The target was an aminoacyl-tRNA synthetase class I anticodon-binding domain-containing protein from Eubacteriales.

Target sequence: MVDFFEEMPEYDVEMFVHKKMKTTFESSLEVLTEVRPILEAQDDFSVENLNTVIMEYIQNKGIKNGQGLWPLRTATSGKQNTPCGAYEIMHIIGKNETLKRIDISIDMLKKAIG

Starting minibinder sequence: SESLEERMRRIAREVAPKLEEEAEKEGKEVEVETYKDENGNYRFRIRIYDKKTGELEEEFVFGPFELDWVIDVFLN

Predicted structure:
């Protein structure tokens, strides 16, 4: 079902931590916090532009792709499994919803870290 | 030069044996697939099943802009 495109599902903050993606609560919080202003500055939410700006961020930060993209996919979908990647999700739900979901995830991660 | 579809199929051929070897040690089965969806978008999908129960434990679906992510996580 595609209900997560229409509204943010309730999900477990533990989903941000993934062994293969090498993510933690702390790294996920850092990525989402730093990516939020980058996304807020974008007027073009096409998949191509989102890929450009996020890959520049990942490269400049010196992290692995999964360390950047897993928190974004988790924050924007609230699902372990999705039918498409993070950029497509962000494109479909749009800028304002993307920023809103990121803010929710930042708050969840802050609570989990304590 | 290599088309997007050819690149995705090549990556799948490289990923599958590594994941199959890892999965066998953990009592799991893995399925690596490339396909074109209803909208014409190429997809790279990995499914991991519990071998005893046949239940799907994890699924990853990647788009064409995420192939470097696939390489980072599953080949390196």
């Amino acid at each position: 079902m595609v209900d997560f495109f229409e509204e943010m599902p309730e999900y477990d903050v533990e989903m941000f931590v993934h062994k293969k993606m090498k993510t933690t609560f702390e790294s996920s919080l850092e990525v989402l916090t730093e990516v939020r202003p980058i996304l807020e500055a974008q007027d073009d939410f096409s998949v191509e532009n989102l890929n450009t700006v996020i890959m520049e961020y990942i490269q400049n930060k010196g992290i692995k792709n999964g360390q950047g993209l897993w928190p974004l996919r988790t924050a924007t979908s609230g699902k372990q499994n999705t039918p498409c990647g993070a950029y497509e999700i962000m494109h479909i739900i749009g800028k304002n919803e993307t920023l809103k979901r990121i803010d929710i995830s930042i708050d969840m991660l802050k609570k989990a870290i304590g | 030069s290599e088309s997007l579809e050819e690149r995705m199929r090549r990556i799948a051929r490289e990923v599958a044996p590594k994941l199959e070897e890892e999965a066998e040690k953990e009592g799991k089965e893995v399925e690596v697939e490339t396909y074109k969806d209803e909208n014409g978008n190429y997809r790279f999908r990995i499914r991991i099943y519990d071998k005893k129960t046949g239940e799907l434990e994890e699924e990853f679906v990647f788009g064409p802009f995420e192939l470097d992510w696939v390489i980072d996580v599953f080949l390196n």

All structures and binding effects described here were computed predictions, not measurements.

Arg43Leu + Glu58Asn + Phe65Asp was predicted to bind far worse than the starting design, which remained the running best. The binder's Arg43 had formed a salt bridge with target Glu88, its Glu58 had hydrogen-bonded to target His18 and Gln80, and its loop residue Phe65 had rested against target Val47, Glu48, Asn51 and Tyr87. The variant could not be placed reliably. Exchanging a ring for a carboxylate near target Glu48 plausibly hurt, although any of the substitutions could have contributed.

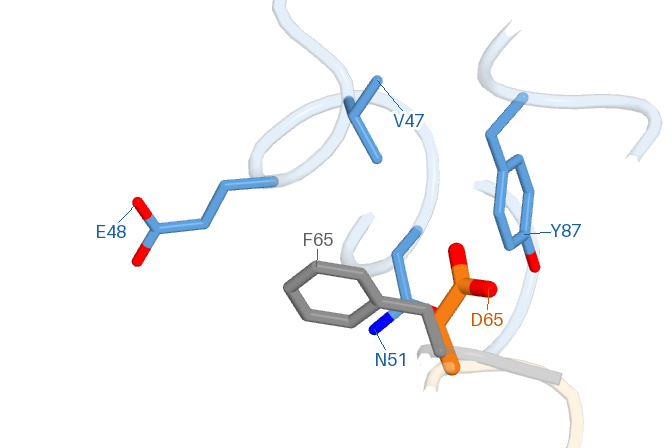
Phe65Asp is laid onto the earlier pose, with the old side chain gray, the new one orange, and target Val47, Glu48, Asn51 and Tyr87 blue. Here and below, any dashes link polar atoms that lie close in one sampled model; a bond that most other predictions lack is treated as absent in the text.

With Arg43Val + Glu59Tyr + Phe60Tyr + Glu66Met, the modelled interaction became much weaker. On the binder's third strand, Glu59 had contacted target Asn81, and Phe60 had nestled among target His18, Met21 and Trp70. In the following loop, Glu66 had hydrogen-bonded to the backbone of target Ala86. Methionine is a poor acceptor for such a bond, and tyrosine's hydroxyl may not have fitted at position 60, but no dependable complex emerged to confirm either idea.

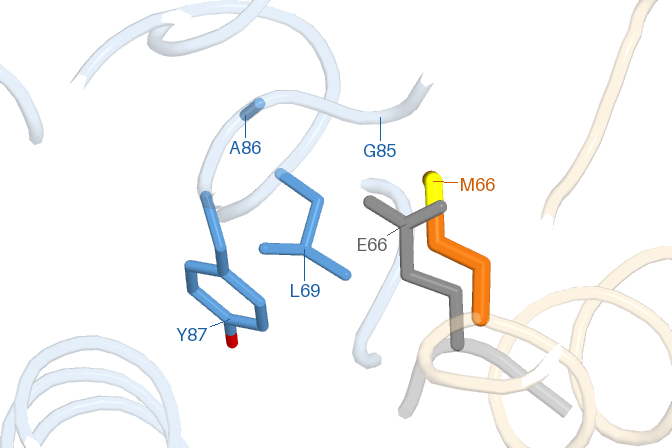
Glu66Met is shown with target Leu69, Gly85, Ala86 and Tyr87.

Phe60Leu + Asp72Phe + Val73Met was inferior to the starting design by the score. Besides removing the ring beside target Trp70, it altered the binder's second helix, where Asp72 had hydrogen-bonded to the backbone of target Asn65 and Val73 had touched target Lys20 and Met21. A phenylalanine side chain cannot make that bond, though the uncertain pose left the cause unresolved.

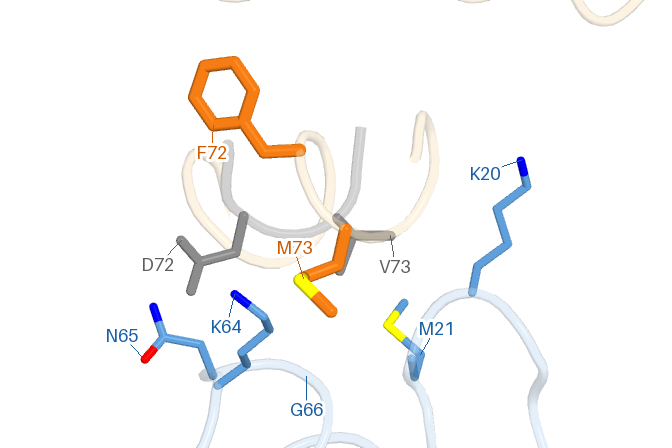
Val73Met and Asp72Phe appear beside target Lys20, Met21, Lys64, Asn65 and Gly66.

Asp72His alone made the starting design less likely to bind, by the model. The histidine's contacts could not be established. A carboxylate is a good partner for backbone amide groups, so the bulkier, mostly neutral imidazole may have served the backbone of target Asn65 less well.

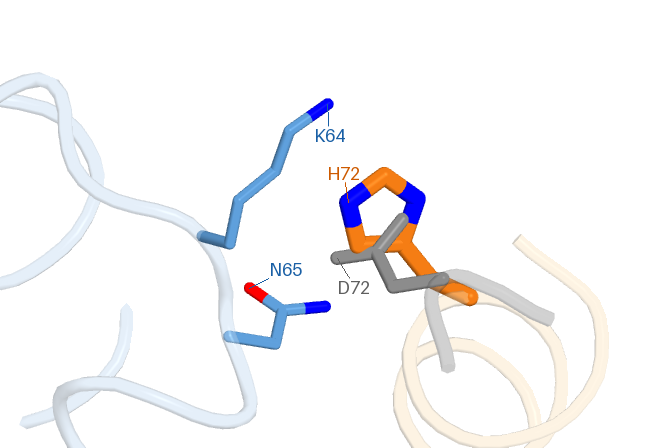
Asp72His is shown with target Lys64 and Asn65.

Thr34Val + Arg43Val + Phe65Tyr + Trp69Glu left predicted binding about the same, and the starting design was retained. In the binder, Tyr65 kept the phenylalanine's neighbours, while position 34 had no lasting contact before or after. Val43 gave up the salt bridge and only grazed target Pro83. Glu69 still met target Asn65, Gly66 and Leu69 but lacked the tryptophan's reach to target Met21 and Trp70. Other contacts also disappeared, including a salt bridge from binder Glu22 to target Lys20. Neither the arginine nor the tryptophan seemed essential in this combination.

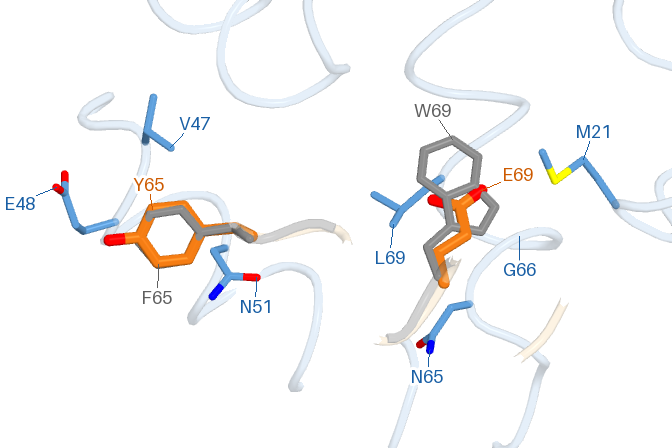
Trp69Glu and Phe65Tyr appear among target Met21, Val47, Glu48, Asn51, Asn65 and Leu69.

Phe65Glu + Glu66Trp + Asp72Glu was far inferior to the starting design by the score, and its placement was unreliable. The binder's loop lost both the ring that had lain against target Val47 and Tyr87 and the glutamate that had bonded to the backbone of target Ala86. Reversing the order of aromatic and acidic residues may have mismatched both sites. The effect of lengthening the acid at binder position 72 could not be separated.

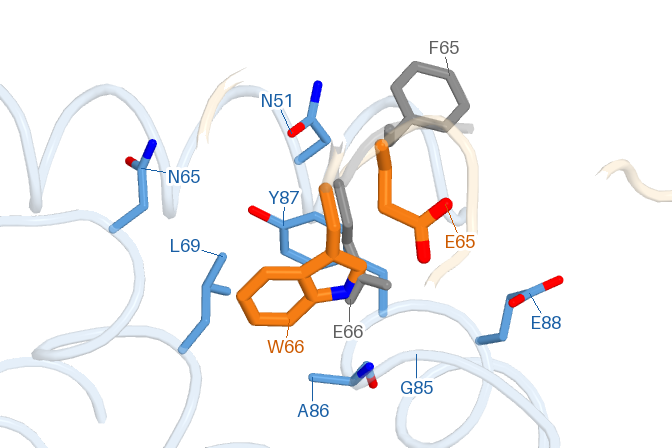
Glu66Trp and Phe65Glu are superimposed on the earlier pose near target Asn51, Gly85, Ala86, Tyr87 and Glu88.

Val73Ala weakened the modelled interaction relative to the starting design. The binder's valine had leaned on target Lys20 and Met21, whose long side chains offer nonpolar surface. Alanine may have covered too little of it in this version of the binder, although there was no trustworthy pose to show this.

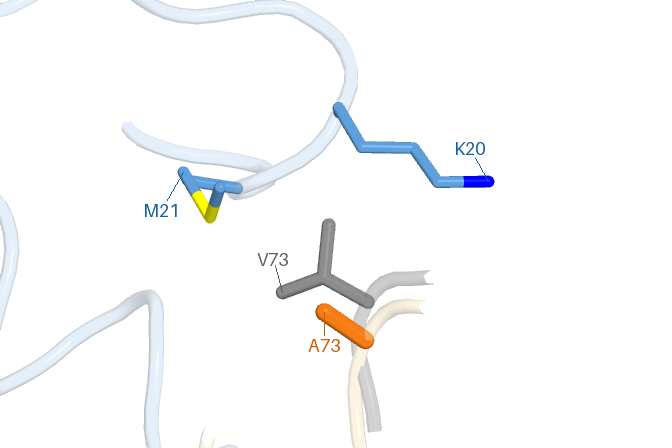
Val73Ala is shown beside target Lys20 and Met21.

Arg43Ala + Glu55Lys + Phe65Tyr + Asp72Glu was predicted to bind better and became the running best, carrying all four substitutions forward. Binder Glu72 kept the bond to the backbone of target Asn65 and also reached target Lys64 and the Gly66 backbone. Binder Tyr65 preserved the ring's contacts, Lys55 made no persistent contact, and Ala43 brushed target Pro83 instead of pairing with target Glu88. Elsewhere, binder Tyr35 gained a hydrogen bond to the backbone of target Pro83, and binder Val61 a backbone hydrogen bond with target Arg73, while some other contacts lapsed. Glutamate's extra reach was a plausible contributor, but no design isolated it.

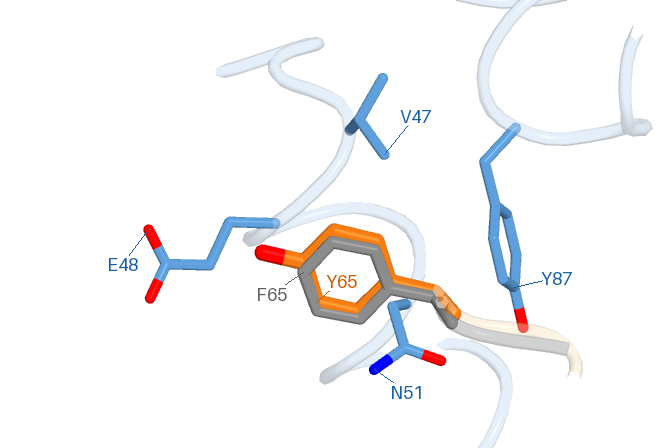
Phe65Tyr is shown with target Val47, Glu48, Asn51 and Tyr87.

Asp37Ser + Glu59Arg + Glu66Tyr + Glu72Pro made this new running best much less likely to bind, by the model. Binder Asp37 had only skimmed target Pro83 and Cys84, but binder Glu66 had held both a salt bridge to target Arg73 and the bond to the target's Ala86 backbone. Tyrosine removed that charge, while proline removed the carboxylate at position 72 and may have distorted the helix. Without a reliable pose, these explanations remained tentative.

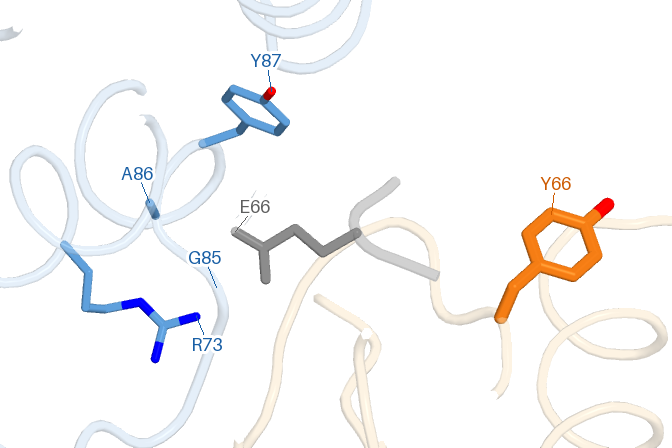
Glu66Tyr is laid onto the earlier pose beside target Arg73, Gly85, Ala86 and Tyr87.

Trp69Val was about level with the running best by the score and was not kept. On the binder's second helix, valine maintained contact with target Met21, Asn65 and Leu69 while losing target Gly66 and Trp70. Binder Phe62 gained contact with target Met21, and binder Glu66 lost its salt bridge and lay near the like charge of target Glu88. Much of the large indole ring therefore appeared dispensable.

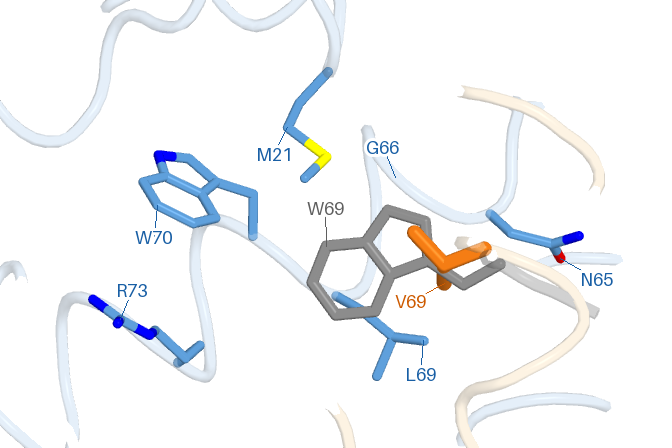
Trp69Val appears among target Met21, Asn65, Gly66, Leu69, Trp70 and Arg73.

For Tyr35Leu + Glu58Gln + Tyr65Asp, predicted binding was far worse than for the running best, and the model settled on no clear arrangement. Leucine lacked a hydroxyl to bond with the backbone of target Pro83, and glutamine neutralised the acid that had bonded to target His18. Aspartate again replaced the ring beside target Glu48, suggesting lost packing and charge repulsion without proving either.

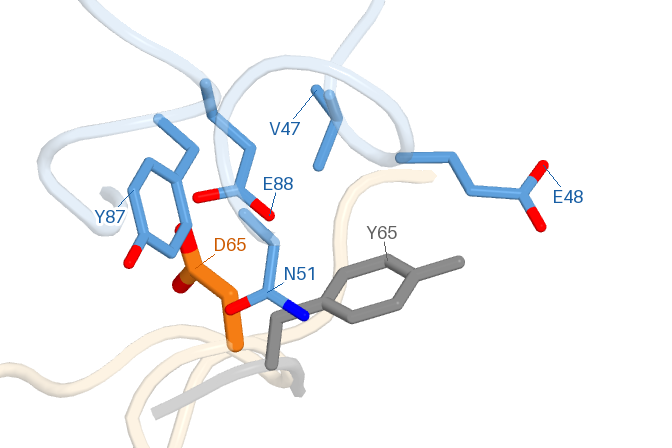
Tyr65Asp is superimposed on the earlier pose with target Val47, Glu48, Asn51, Tyr87 and Glu88.

Glu59His + Glu66Lys + Asp68Arg greatly weakened the modelled interaction. In the running best, Glu59 had lain against target Asn81, Asp68 had made glancing contact with target Asn65, and Glu66 had paired with target Arg73. Lysine could have turned that attraction into repulsion, though the new contacts were too uncertain to read.

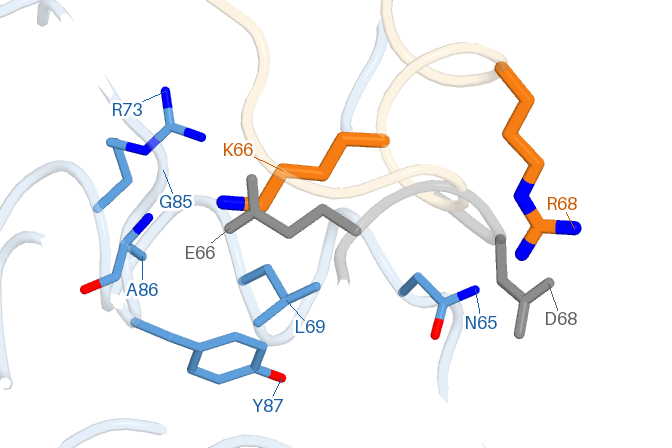
Glu66Lys and Asp68Arg are laid onto the earlier pose near target Asn65, Leu69, Arg73, Ala86 and Tyr87.

Tyr65Lys + Glu72Val + Phe74Ala was far inferior to the running best by the score and gave no dependable complex. The binder lost its ring against target Val47 and Tyr87, its carboxylate at target Asn65 and Gly66, and the phenylalanine that had touched target Lys20. Any attraction between the new lysine and target Glu48 was apparently insufficient to compensate.

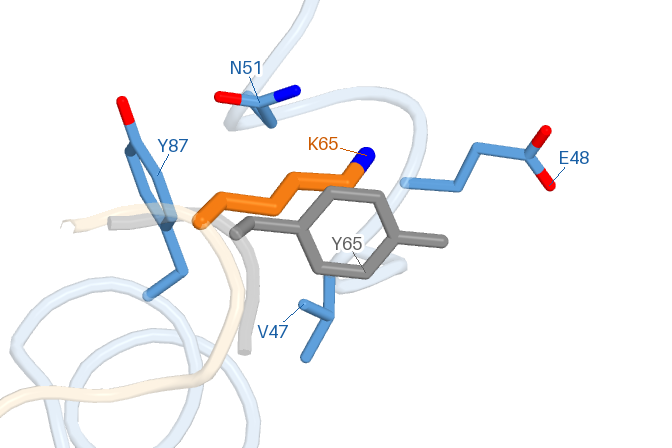
Tyr65Lys is placed on the earlier pose beside target Val47, Glu48, Asn51 and Tyr87.

Glu59His alone strengthened the modelled interaction and was carried into the running best. Where the binder's glutamate had simply rested against target Asn81, histidine hydrogen-bonded to it and also contacted target Gln80. An imidazole offers a flat face and hydrogen-bonding nitrogens, which probably suited these amide-bearing loop residues. The gain came even though binder Glu66 lost its salt bridge and its bond to the target backbone in this model.

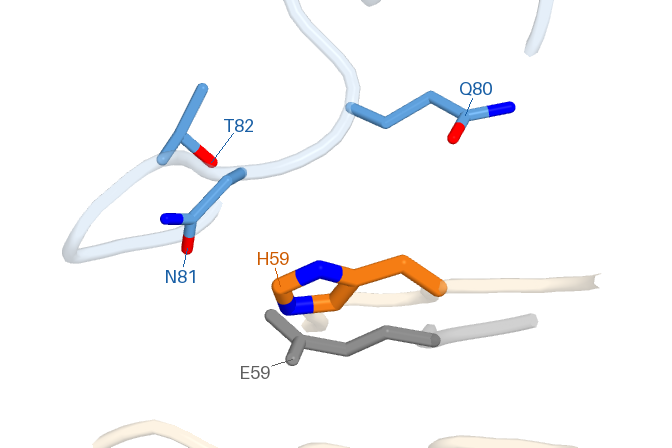
Glu59His is shown with target Gln80, Asn81 and Thr82.

His59Gln + Trp69Val + Val73Ala was more likely still to bind, by the model, and became the running best. Binder Gln59 kept only the packing against target Asn81, Val69 touched target Met21, Asn65 and Leu69, and Ala73 still reached target Lys20 and Met21. These local contacts did not explain the gain, particularly as Val73Ala had hurt the starting design. Changes elsewhere may have mattered: binder Glu26 formed a salt bridge with target Lys20, and binder Arg45 a hydrogen bond with target Asn81.

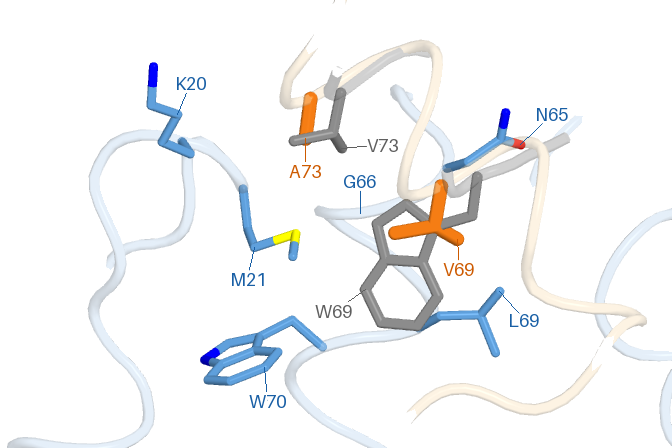
Trp69Val and Val73Ala appear with target Lys20, Met21, Asn65, Gly66, Leu69 and Trp70.

Phe60Ile was predicted to bind worse than that design and was dropped. The binder's phenylalanine had contacted both His18 and Trp70 of the target, whereas isoleucine reached only Trp70. Surrounding contacts also shifted, including loss of the bond from binder Tyr35 to target Pro83. The shorter, branched side chain probably could not span the two target rings.

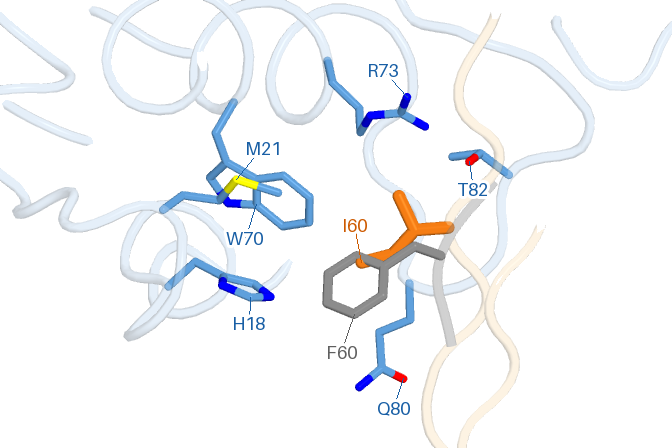
Phe60Ile is shown among target His18, Met21, Trp70, Arg73, Gln80 and Thr82.

The best design overall carried Arg43Ala + Glu55Lys + Glu59Gln + Phe65Tyr + Trp69Val + Asp72Glu + Val73Ala. Its interface was modelled with confidence, and it was predicted to bind far better than the starting design.

Final sequence: SESLEERMRRIAREVAPKLEEEAEKEGKEVEVETYKDENGNYAFRIRIYDKKTGKLEEQFVFGPYELDVVIEAFLN

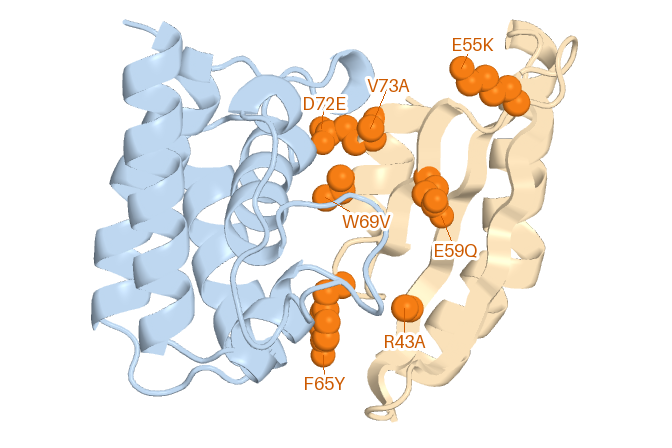
The whole final complex is shown with the target pale blue, the binder pale orange, and side chains that differ from the start as orange spheres.

Against this target, the predictions favored aromatic side chains at binder positions 60 and 65 and acids at 66 and 72. Phenylalanine at 60 met target His18 and Trp70, and phenylalanine or tyrosine at 65 covered target Val47, Asn51 and Tyr87. Glutamate at 66 lay by the backbone of target Ala86, and aspartate or glutamate at 72 by that of target Asn65. Single substitutions supported the preferences at 60 and 72, whereas those at 65 and 66 rested on combinations. Polar partners for target His18, Gln80 and Asn81 completed the pattern, with glutamate at binder position 58 and histidine or glutamine at 59.

The predictions tolerated valine at binder position 69 and, in combination, small residues at 43, while the effect of alanine at 73 seemed to depend on its surroundings. They disfavored aliphatic residues at 60 and designs that placed a charge at 65 or gave up the acid at 66 or 72.